# A nanobody against a bacterial DUF2188 domain-containing protein

Target protein: MANYHVTQKKGQDGWNVQKEGGKKASAVASTQKQAEQLAKQFSSNNGGGEVRIHRPNGGPIRDSDTVKPGNDPKSIKDTKY

Starting nanobody: QVQLQESGGGLVQPGGSLRLSCSASGSISGFEYLGWYRQALGKQRELVANIDSDGGTAYIDSVKGRFTISRDNAKNMVYLQMNSLKPEDTAVYFCNAERQLSSSGYDAEDYWGQGTQVTVSS

Here is the predicted structure of the unmutated complex.
């Protein structure tokens, strides 16, 4: 199970993607939309779990999305090659 | 159908710079995300950087501040400027384009280049 948080610290222009319990961000995005997409990708690749979305500027959790487990990082689809 | 072709890889010493280019055979304006991924020997392919249709960017922590992704929709090009290269950046780098097929985001098409080798060795 891999839960990720999408956060924006006070005074930060960007958004952090951080594994629950981790000390460092896994990624930093300039928009919340990109941070959410990356958090879902990371969670799916690590056994699935919850993506917890926080209010801006250091705010509390406002939403949570359930992510199903995936088998591989962003796969190559046969019809696209 | 879009074809992606990477260029600009090579051998470089630590601390050096490379600029990767990705040429698309068609318009990239319809893709929600364009990005660079890399795969080191014996490891799974991982995200490096992403850029969306509005110009928003994202980077994994290990490359933030050293790498810059950009796009040129008029030329159908995606770039990755890599500065302050380290041996751990050694990998095959792949260009990726993602087109969403529905507003829900569940239906997406991914297009991949064949990759370009980046080797950082002392």
């Amino acid at each position: 199970m891999a839960n990720y948080h999408v956060t924006q610290k006070k005074g930060q222009d960007g958004w952090n993607v951080q594994k629950e319990g981790g000390k460092k961000a896994s990624a930093v995005a300039s928009t919340q939309k990109q941070a959410e997409q990356l958090a879902k990708q990371f969670s799916s690749n690590n056994g699935g779990g919850e993506v917890r979305i926080h209010r801006p500027n250091g705010g509390p959790i406002r939403d949570s999305d359930t992510v199903k487990p995936g088998n591989d990082p962003k796969s190559i689809k046969d019809t696209k090659y | 159908q879009v074809q992606l072709q990477e260029s600009g890889g090579g051998l470089v010493q630590p601390g050096g710079s490379l600029r990767l280019s990705c040429s698309a055979s068609g318009s990239i304006s319809g893709f929600e995300y364009l990005g660079w991924y890399r795969q080191a020997l014996g490891k799974q392919r991982e995200l490096v950087a992403n850029i969306d249709s509005d110009g928003g960017t994202a980077y994994i922590d290990s490359v933030k501040g050293r790498f810059t992704i950009s796009r040129d929709n008029a030329k159908n090009m995606v770039y990755l400027q890599m500065n302050s290269l380290k041996p751990e950046d050694t990998a095959v780098y792949f260009c990726n384009a993602e087109r969403q097929l529905s507003s829900s985001g569940y239906d997406a098409e991914d297009y991949w280049g064949q990759g370009t080798q980046v080797t950082v060795s002392s």

The site centred on a target helix bearing Gln34, Gln37 and Gln41, with a neighbouring strand around Val28 and a loop carrying Lys74. The nanobody met it with both its framework and its binding loops, CDR1 to CDR3. Residues are numbered sequentially along each chain, not by an antibody scheme.

All structures and binding outcomes here are computer predictions, not measurements. Each variant carried binder replacements made on the best design so far, the incumbent, and was compared with it.

## Aspartate 52 to tyrosine and aspartate 110 to tyrosine

This variant ranked lower and had no reliable pose. Binder Asp52 in CDR2 had rested against target Gln34, while Asp110 in CDR3 had formed a salt bridge with target Lys74. Either added bulk or lost charge could have been responsible.

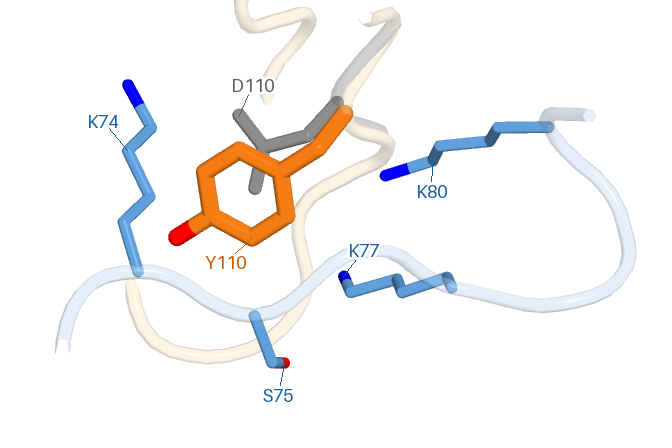
Aspartate 110 to tyrosine, overlaid on the earlier pose near target Lys74, with the old side chain gray, the new one orange and target residues blue. Throughout, dashed lines are the polar contacts of just the one model drawn; the text follows the consensus of the predictions, so the two can differ.

## Glycine 56 to leucine and asparagine 96 to tyrosine

Together these were predicted to diminish binding, and placement became uncertain. The backbone of binder Gly56 in CDR2 and Asn96 in CDR3 had hydrogen-bonded to target Gln34 and Lys74, respectively. Larger side chains may have disturbed either contact.

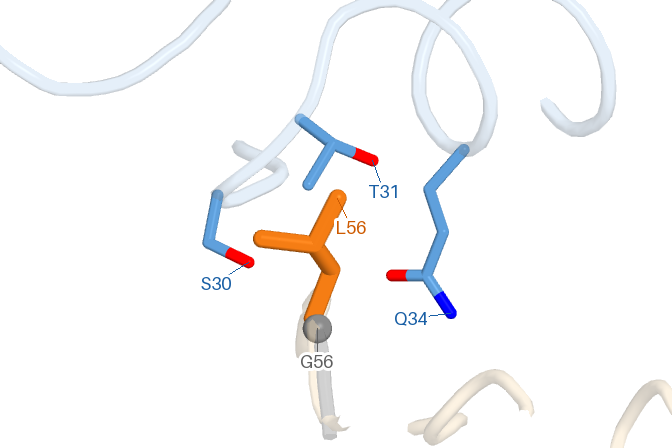
Glycine 56 to leucine, overlaid on the earlier pose beside target Ser30, Thr31 and Gln34.

## Alanine 58 to serine and aspartate 110 to leucine

A weaker binder was expected, with no dependable pose. Binder Ala58 in CDR2 had lain against target Ala29, its backbone bonded to target Gln34. Serine added polarity there, while leucine offered target Lys74 no polar partner.

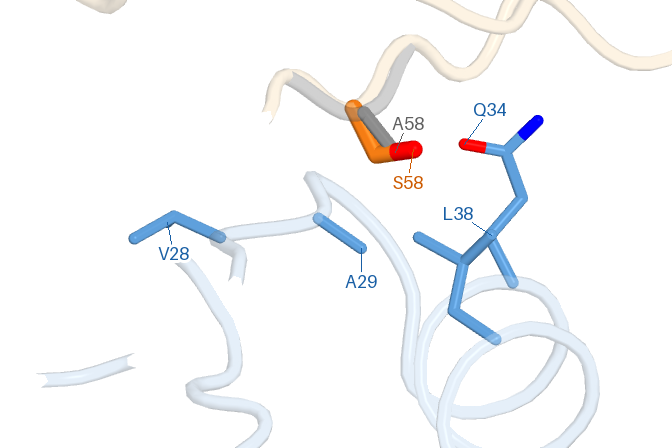
Alanine 58 to serine, overlaid on the earlier pose near target Ala29, Gln34 and Leu38.

## Alanine 58 to glycine and glutamate 98 to aspartate

The variant ranked lower and could not be placed confidently. Glycine removed the methyl group facing target Ala29. Aspartate kept the charge of binder Glu98 in CDR3 but shortened it, perhaps straining its salt bridge to target Lys74.

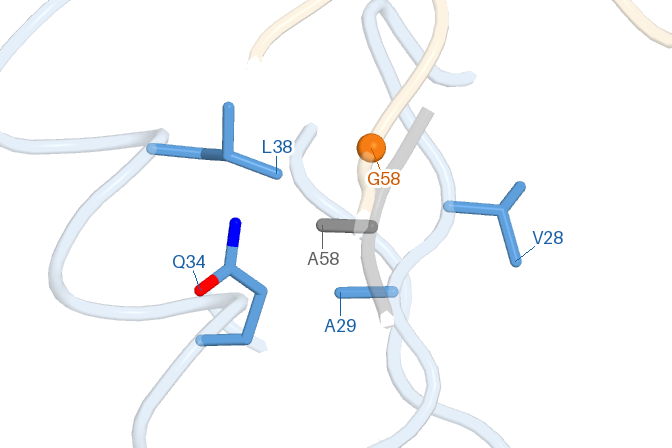
Alanine 58 to glycine, with target Val28, Ala29, Gln34 and Leu38.

## Alanine 108 to threonine and aspartate 110 to asparagine

These CDR3 replacements were predicted to boost binding, and the variant became the incumbent. Binder Asn110 hydrogen-bonded to target Lys74 in place of the salt bridge, and Thr108 grazed target Pro73 and Lys80, where alanine had made no lasting contact.

Elsewhere, binder Asn50 gained a backbone hydrogen bond with target Gln34, while binder Tyr33 lost its packing there and binder Asp61 its salt bridge to target Lys24. These mixed shifts did not clearly explain the gain.

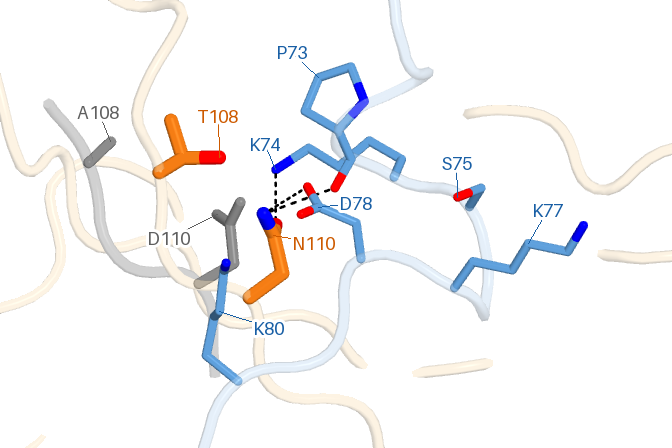
Aspartate 110 to asparagine and alanine 108 to threonine, with target Pro73, Lys74 and Lys80.

## Asparagine 96 to alanine and tyrosine 106 to serine

The pair was predicted to destabilize the complex. Alanine gave up the hydrogen bond to target Lys74, and binder Arg45 lost its bond to that lysine's backbone. Neither residue at CDR3 position 106 held the target, so the lost bonds seemed the likelier cause.

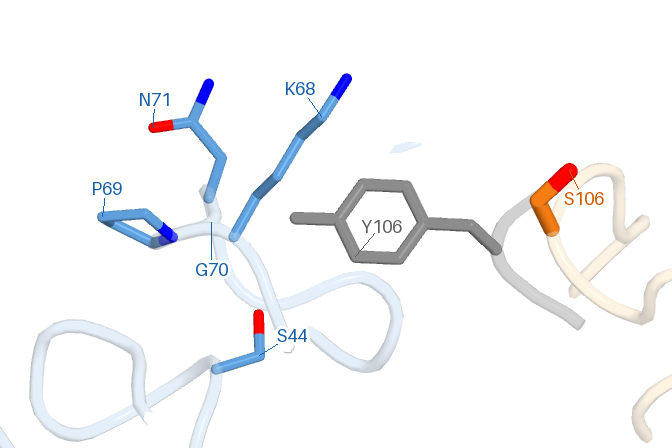
Tyrosine 106 to serine, with target Ser44, Lys68 and Pro69.

## Alanine 58 to isoleucine and tyrosine 106 to histidine

This variant ranked far lower and lacked a credible pose. Binder Ala58 had nestled among target Ala29, Gln34 and Leu38, where branched isoleucine may not have fitted. Binder Tyr106 had no stable contact to lose.

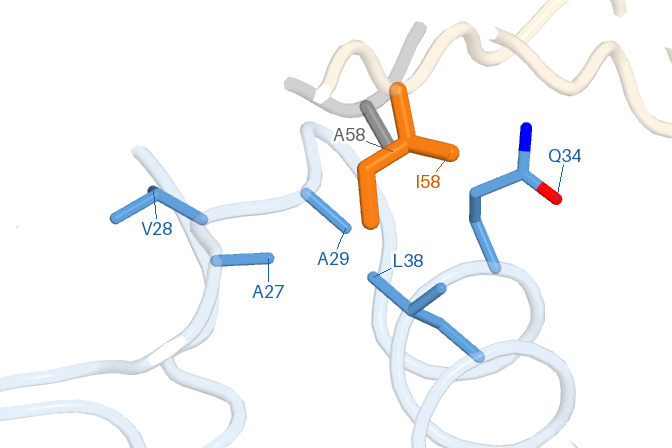
Alanine 58 to isoleucine, with target Ala29, Gln34 and Leu38.

## Isoleucine 51 to leucine and tyrosine 106 to threonine

Predicted binding was essentially unchanged, and the incumbent stayed. Leucine in CDR2 merely brushed target Gln34, as isoleucine had, and position 106 remained unengaged. Binder Glu98 gained packing against target Lys74, while binder Asn50 and Asn110 lost hydrogen bonds and Arg45 left target Ile76.

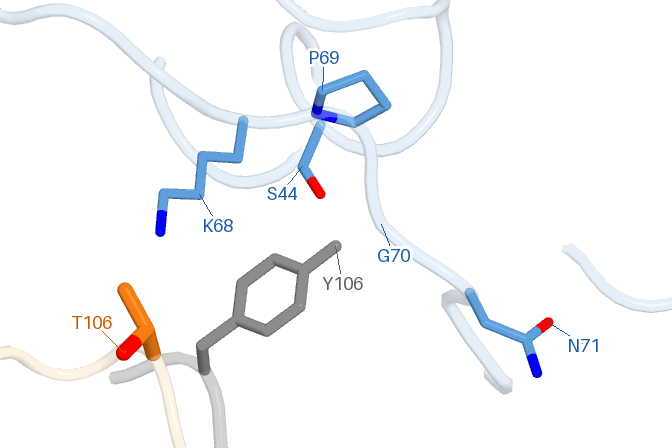
Tyrosine 106 to threonine, with target Ser44, Lys68 and Pro69.

## Tyrosine 33 to phenylalanine and glycine 56 to phenylalanine

A much weaker binder was expected, and no trustworthy pose emerged. Binder Tyr33 in CDR1 had leaned on target Gln37, and its replacement kept the ring but dropped the hydroxyl. A ring at position 56 may have crowded the backbone contact with target Gln34.

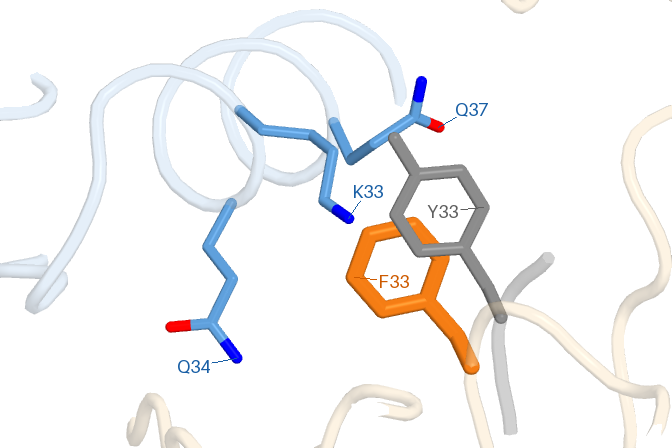
Tyrosine 33 to phenylalanine, with target Lys33, Gln34 and Gln37.

## Tyrosine 59 to leucine, tyrosine 106 to leucine and asparagine 110 to serine

The combination ranked far lower, with its pose unresolved. Binder Tyr59 in CDR2 had paired backbone to backbone with target Val28, an arrangement leucine might support less well. Serine may also have been too short to reach target Lys74.

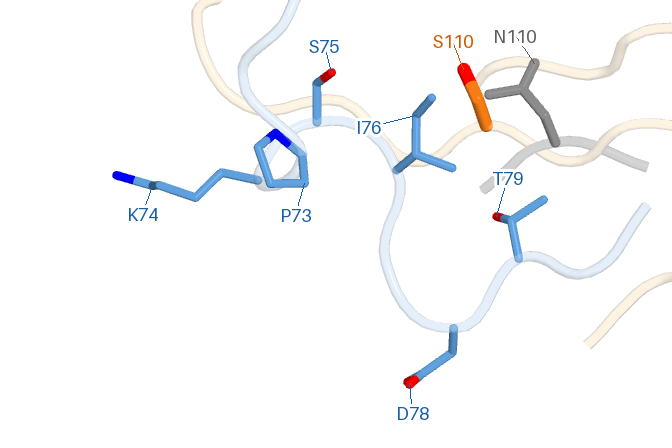
Asparagine 110 to serine, with target Pro73, Lys74 and Ser75.

## Isoleucine 51 to valine and aspartate 52 to alanine

These CDR2 replacements were predicted to boost binding greatly, giving a new incumbent. Both positions only skimmed target Gln34 before and after. Binder Tyr33 regained its packing on that glutamine, while binder Arg45 left target Ile76. Smaller, uncharged side chains may have let the loop settle, though such modest contact changes hardly explained so large a gain.

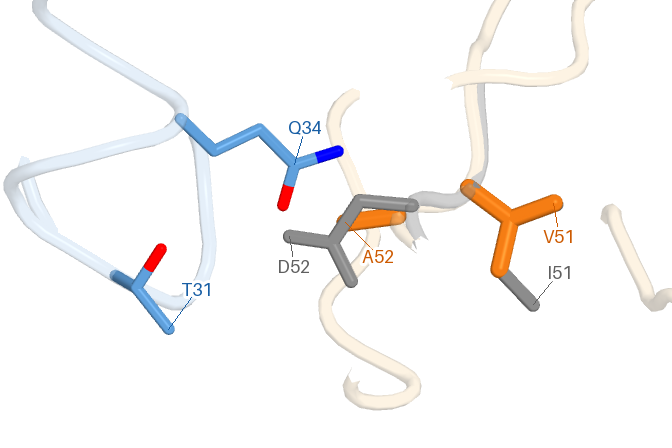
Aspartate 52 to alanine and isoleucine 51 to valine, with target Thr31 and Gln34.

## Tyrosine 33 to alanine, asparagine 50 to threonine and tyrosine 106 to phenylalanine

Predicted binding fell sharply, and the pose became unreliable. Binder Tyr33 had covered target Gln34 and Gln37, and Asn50 in CDR2 had hydrogen-bonded to both. Losing that ring and amide probably mattered more than altering binder Tyr106, which only grazed target Lys40.

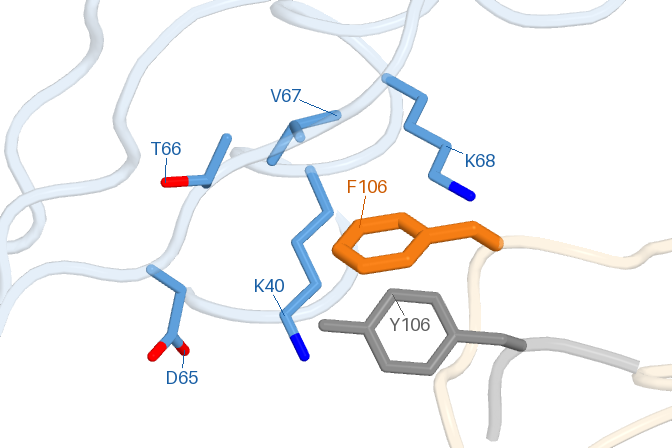
Tyrosine 106 to phenylalanine, with target Lys40, Asp65 and Val67.

## Threonine 57 to aspartate, tyrosine 59 to phenylalanine and threonine 108 to isoleucine

The variant ranked about level and was not carried forward. Binder positions 57 and 59 kept their backbone hydrogen bonds to target Ser30, Gln34 and Val28, and binder Ile108 only brushed target Ser75. Bonds made through the main chain can survive a change of side chain, which probably explained the tolerance.

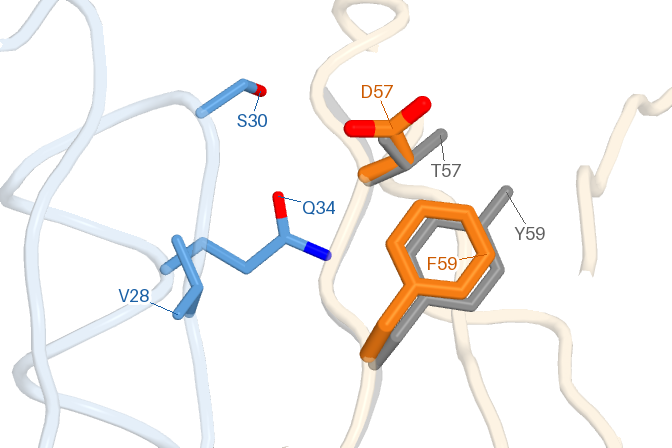
Threonine 57 to aspartate and tyrosine 59 to phenylalanine, with target Val28, Ser30 and Gln34.

## Asparagine 50 to glycine, glycine 56 to glutamine and tyrosine 59 to phenylalanine

These were predicted to destabilize the complex severely, leaving no convincing pose. Phenylalanine 59 had just been tolerated, so suspicion fell on the other replacements. One removed the amide bonded to target Gln34 and Gln37, and the other added bulk beside target Gln34.

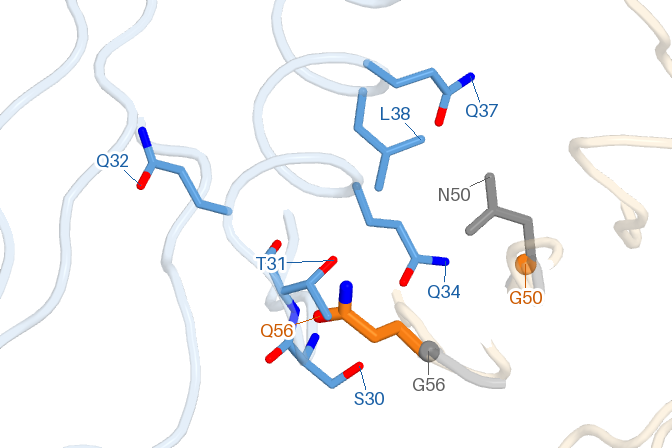
Glycine 56 to glutamine and asparagine 50 to glycine, overlaid on the earlier pose near target Ser30, Gln34 and Gln37.

## Aspartate 54 to glutamate, glycine 56 to leucine and tyrosine 59 to glutamate

This CDR2 variant ranked far lower and could not be positioned reliably. Binder Asp54 had only skimmed target Thr31, whereas Gly56 and Tyr59 had supplied backbone hydrogen bonds. Glycine permits backbone angles that other residues resist, a possible reason why every variant replacing it fared poorly.

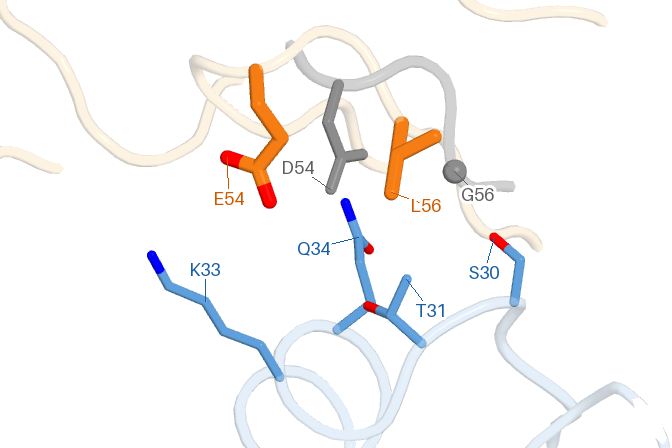
Glycine 56 to leucine and aspartate 54 to glutamate, with target Ser30, Thr31 and Gln34.

## Aspartate 54 to valine and asparagine 110 to aspartate

The result was expected to be a far weaker binder, without a settled pose. Binder Asn110 had rested against target Lys74, and restoring a negative charge brought no rescue. Valine may instead have distorted CDR2 near target Thr31, but the effects could not be separated.

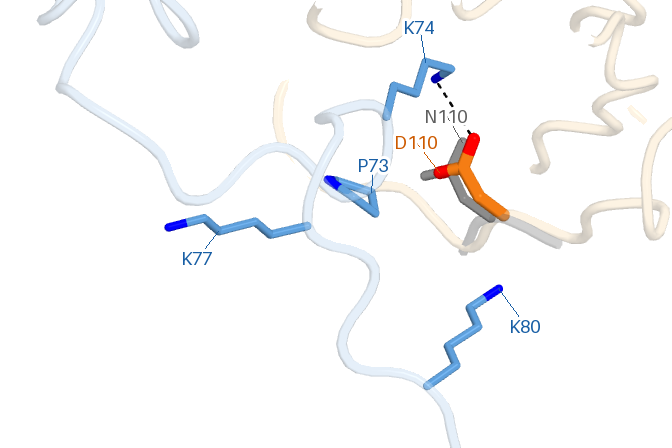
Asparagine 110 to aspartate, with target Pro73, Lys74 and Lys77.

## Tyrosine 59 to phenylalanine, glutamine 100 to isoleucine and serine 104 to arginine

The trio was predicted to stabilize the complex and became the incumbent. Binder Phe59 kept the backbone pairing with target Val28, while two previously idle CDR3 positions engaged. Binder Ile100 packed against target Gln37, and Arg104 formed salt bridges with target Asp63 and Asp65 and a hydrogen bond to the target Ser64 backbone.

Binder Ser103 and Gly105 added backbone hydrogen bonds to target Lys40 and Asp65, and binder Asp61 recovered its bridge to target Lys24. The broader CDR3 footprint plausibly drove the gain, although no replacement was tested alone.

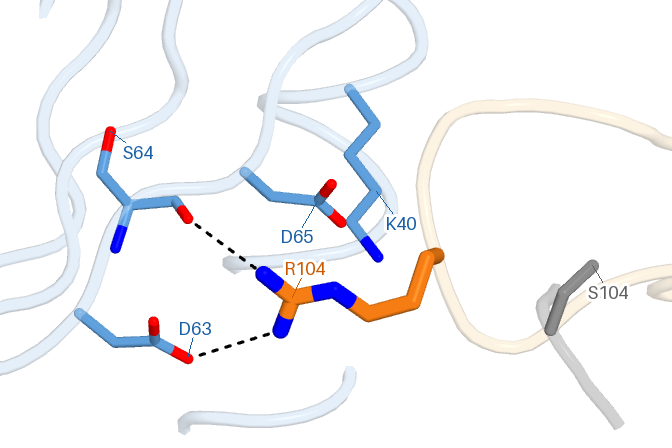
Serine 104 to arginine, with the old binder overlaid on the new pose near target Asp63, Ser64 and Asp65.

## Tyrosine 33 to glutamine and tyrosine 106 to glycine

Binding was predicted to diminish greatly. Binder Tyr106 had by now spread across target Gln37, Lys40, Gln41 and Ser44, whereas glycine only grazed the serine. Binder Gln33 traded packing for hydrogen bonds to target Gln34 and Gln37, and the salt bridges to target Asp63 and Lys24 disappeared. The new bonds apparently could not replace the rings' broad coverage.

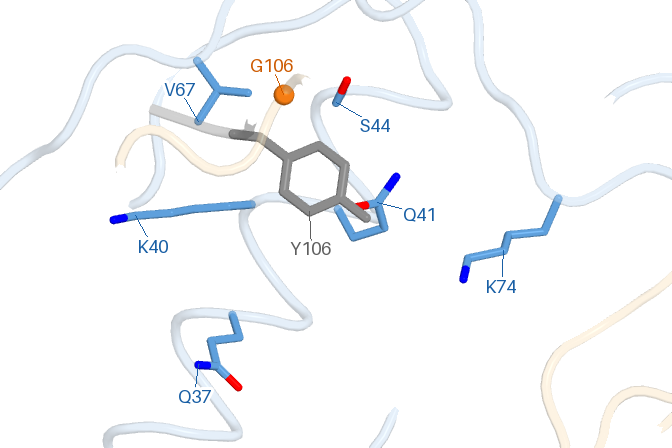
Tyrosine 106 to glycine, with target Gln37, Lys40, Gln41 and Ser44.

## Arginine 104 to asparagine and tyrosine 106 to leucine

This variant ranked lower. Binder Asn104 made a backbone hydrogen bond with target Lys40 but lost the salt bridges to target Asp63 and Asp65. Binder Leu106 packed against target Lys40 and Val67, covering less of the helix, and neighbouring backbone bonds shifted or vanished. Both charge and ring coverage may have mattered.

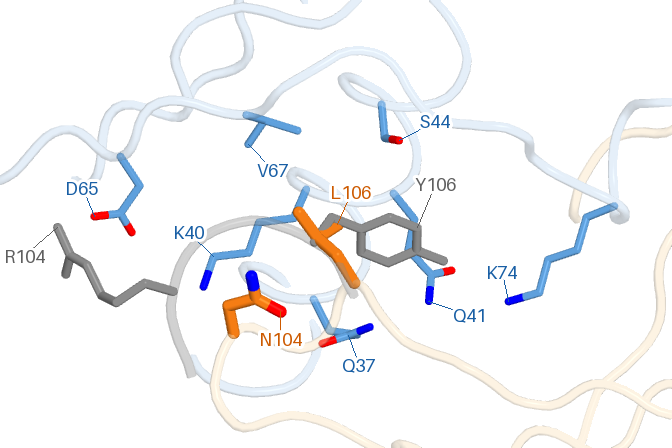
Tyrosine 106 to leucine and arginine 104 to asparagine, with target Gln37, Lys40, Asp65 and Val67.

## What this target wants from a binder

The best design carried Val51, Ala52, Phe59, Ile100, Arg104, Thr108 and Asn110. It ranked far above the start, with a confidently modelled interface.

Final nanobody: QVQLQESGGGLVQPGGSLRLSCSASGSISGFEYLGWYRQALGKQRELVANVASDGGTAFIDSVKGRFTISRDNAKNMVYLQMNSLKPEDTAVYFCNAERILSSRGYDTENYWGQGTQVTVSS

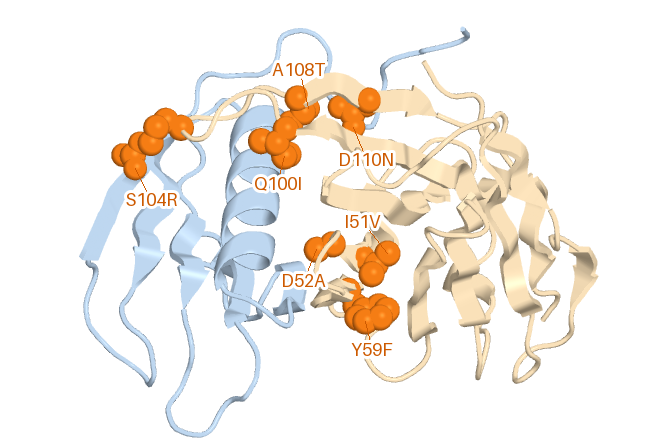
The final complex, with the target pale blue, the binder pale orange and side chains differing from the start as orange spheres.

Since replacements always came in groups, individual preferences remained inferences. Against the target helix, the predictions favored binder Tyr33 and Asn50 at target Gln34, with nonpolar Ile100 at target Gln37. They also favored binder Tyr106 once CDR3 lay against that helix, and a long positive side chain at 104 for target Asp63 and Asp65.

Along the target strand, they favored backbone pairing through binder positions 57 and 59, with an aromatic ring at 59 and compact residues nearby: Val51, Ala52, Gly56 and Ala58. Around target Lys74, they favored binder Glu98 and the neutral amides Asn96 and Asn110, supported by framework Tyr37 and Trp112.

The changes to avoid, by these predictions, were bulk at binder positions 52 and 56, departures from alanine at 58, loss of the amide at 50, and removal of the rings or positive charge that covered the helix and reached the target's aspartates.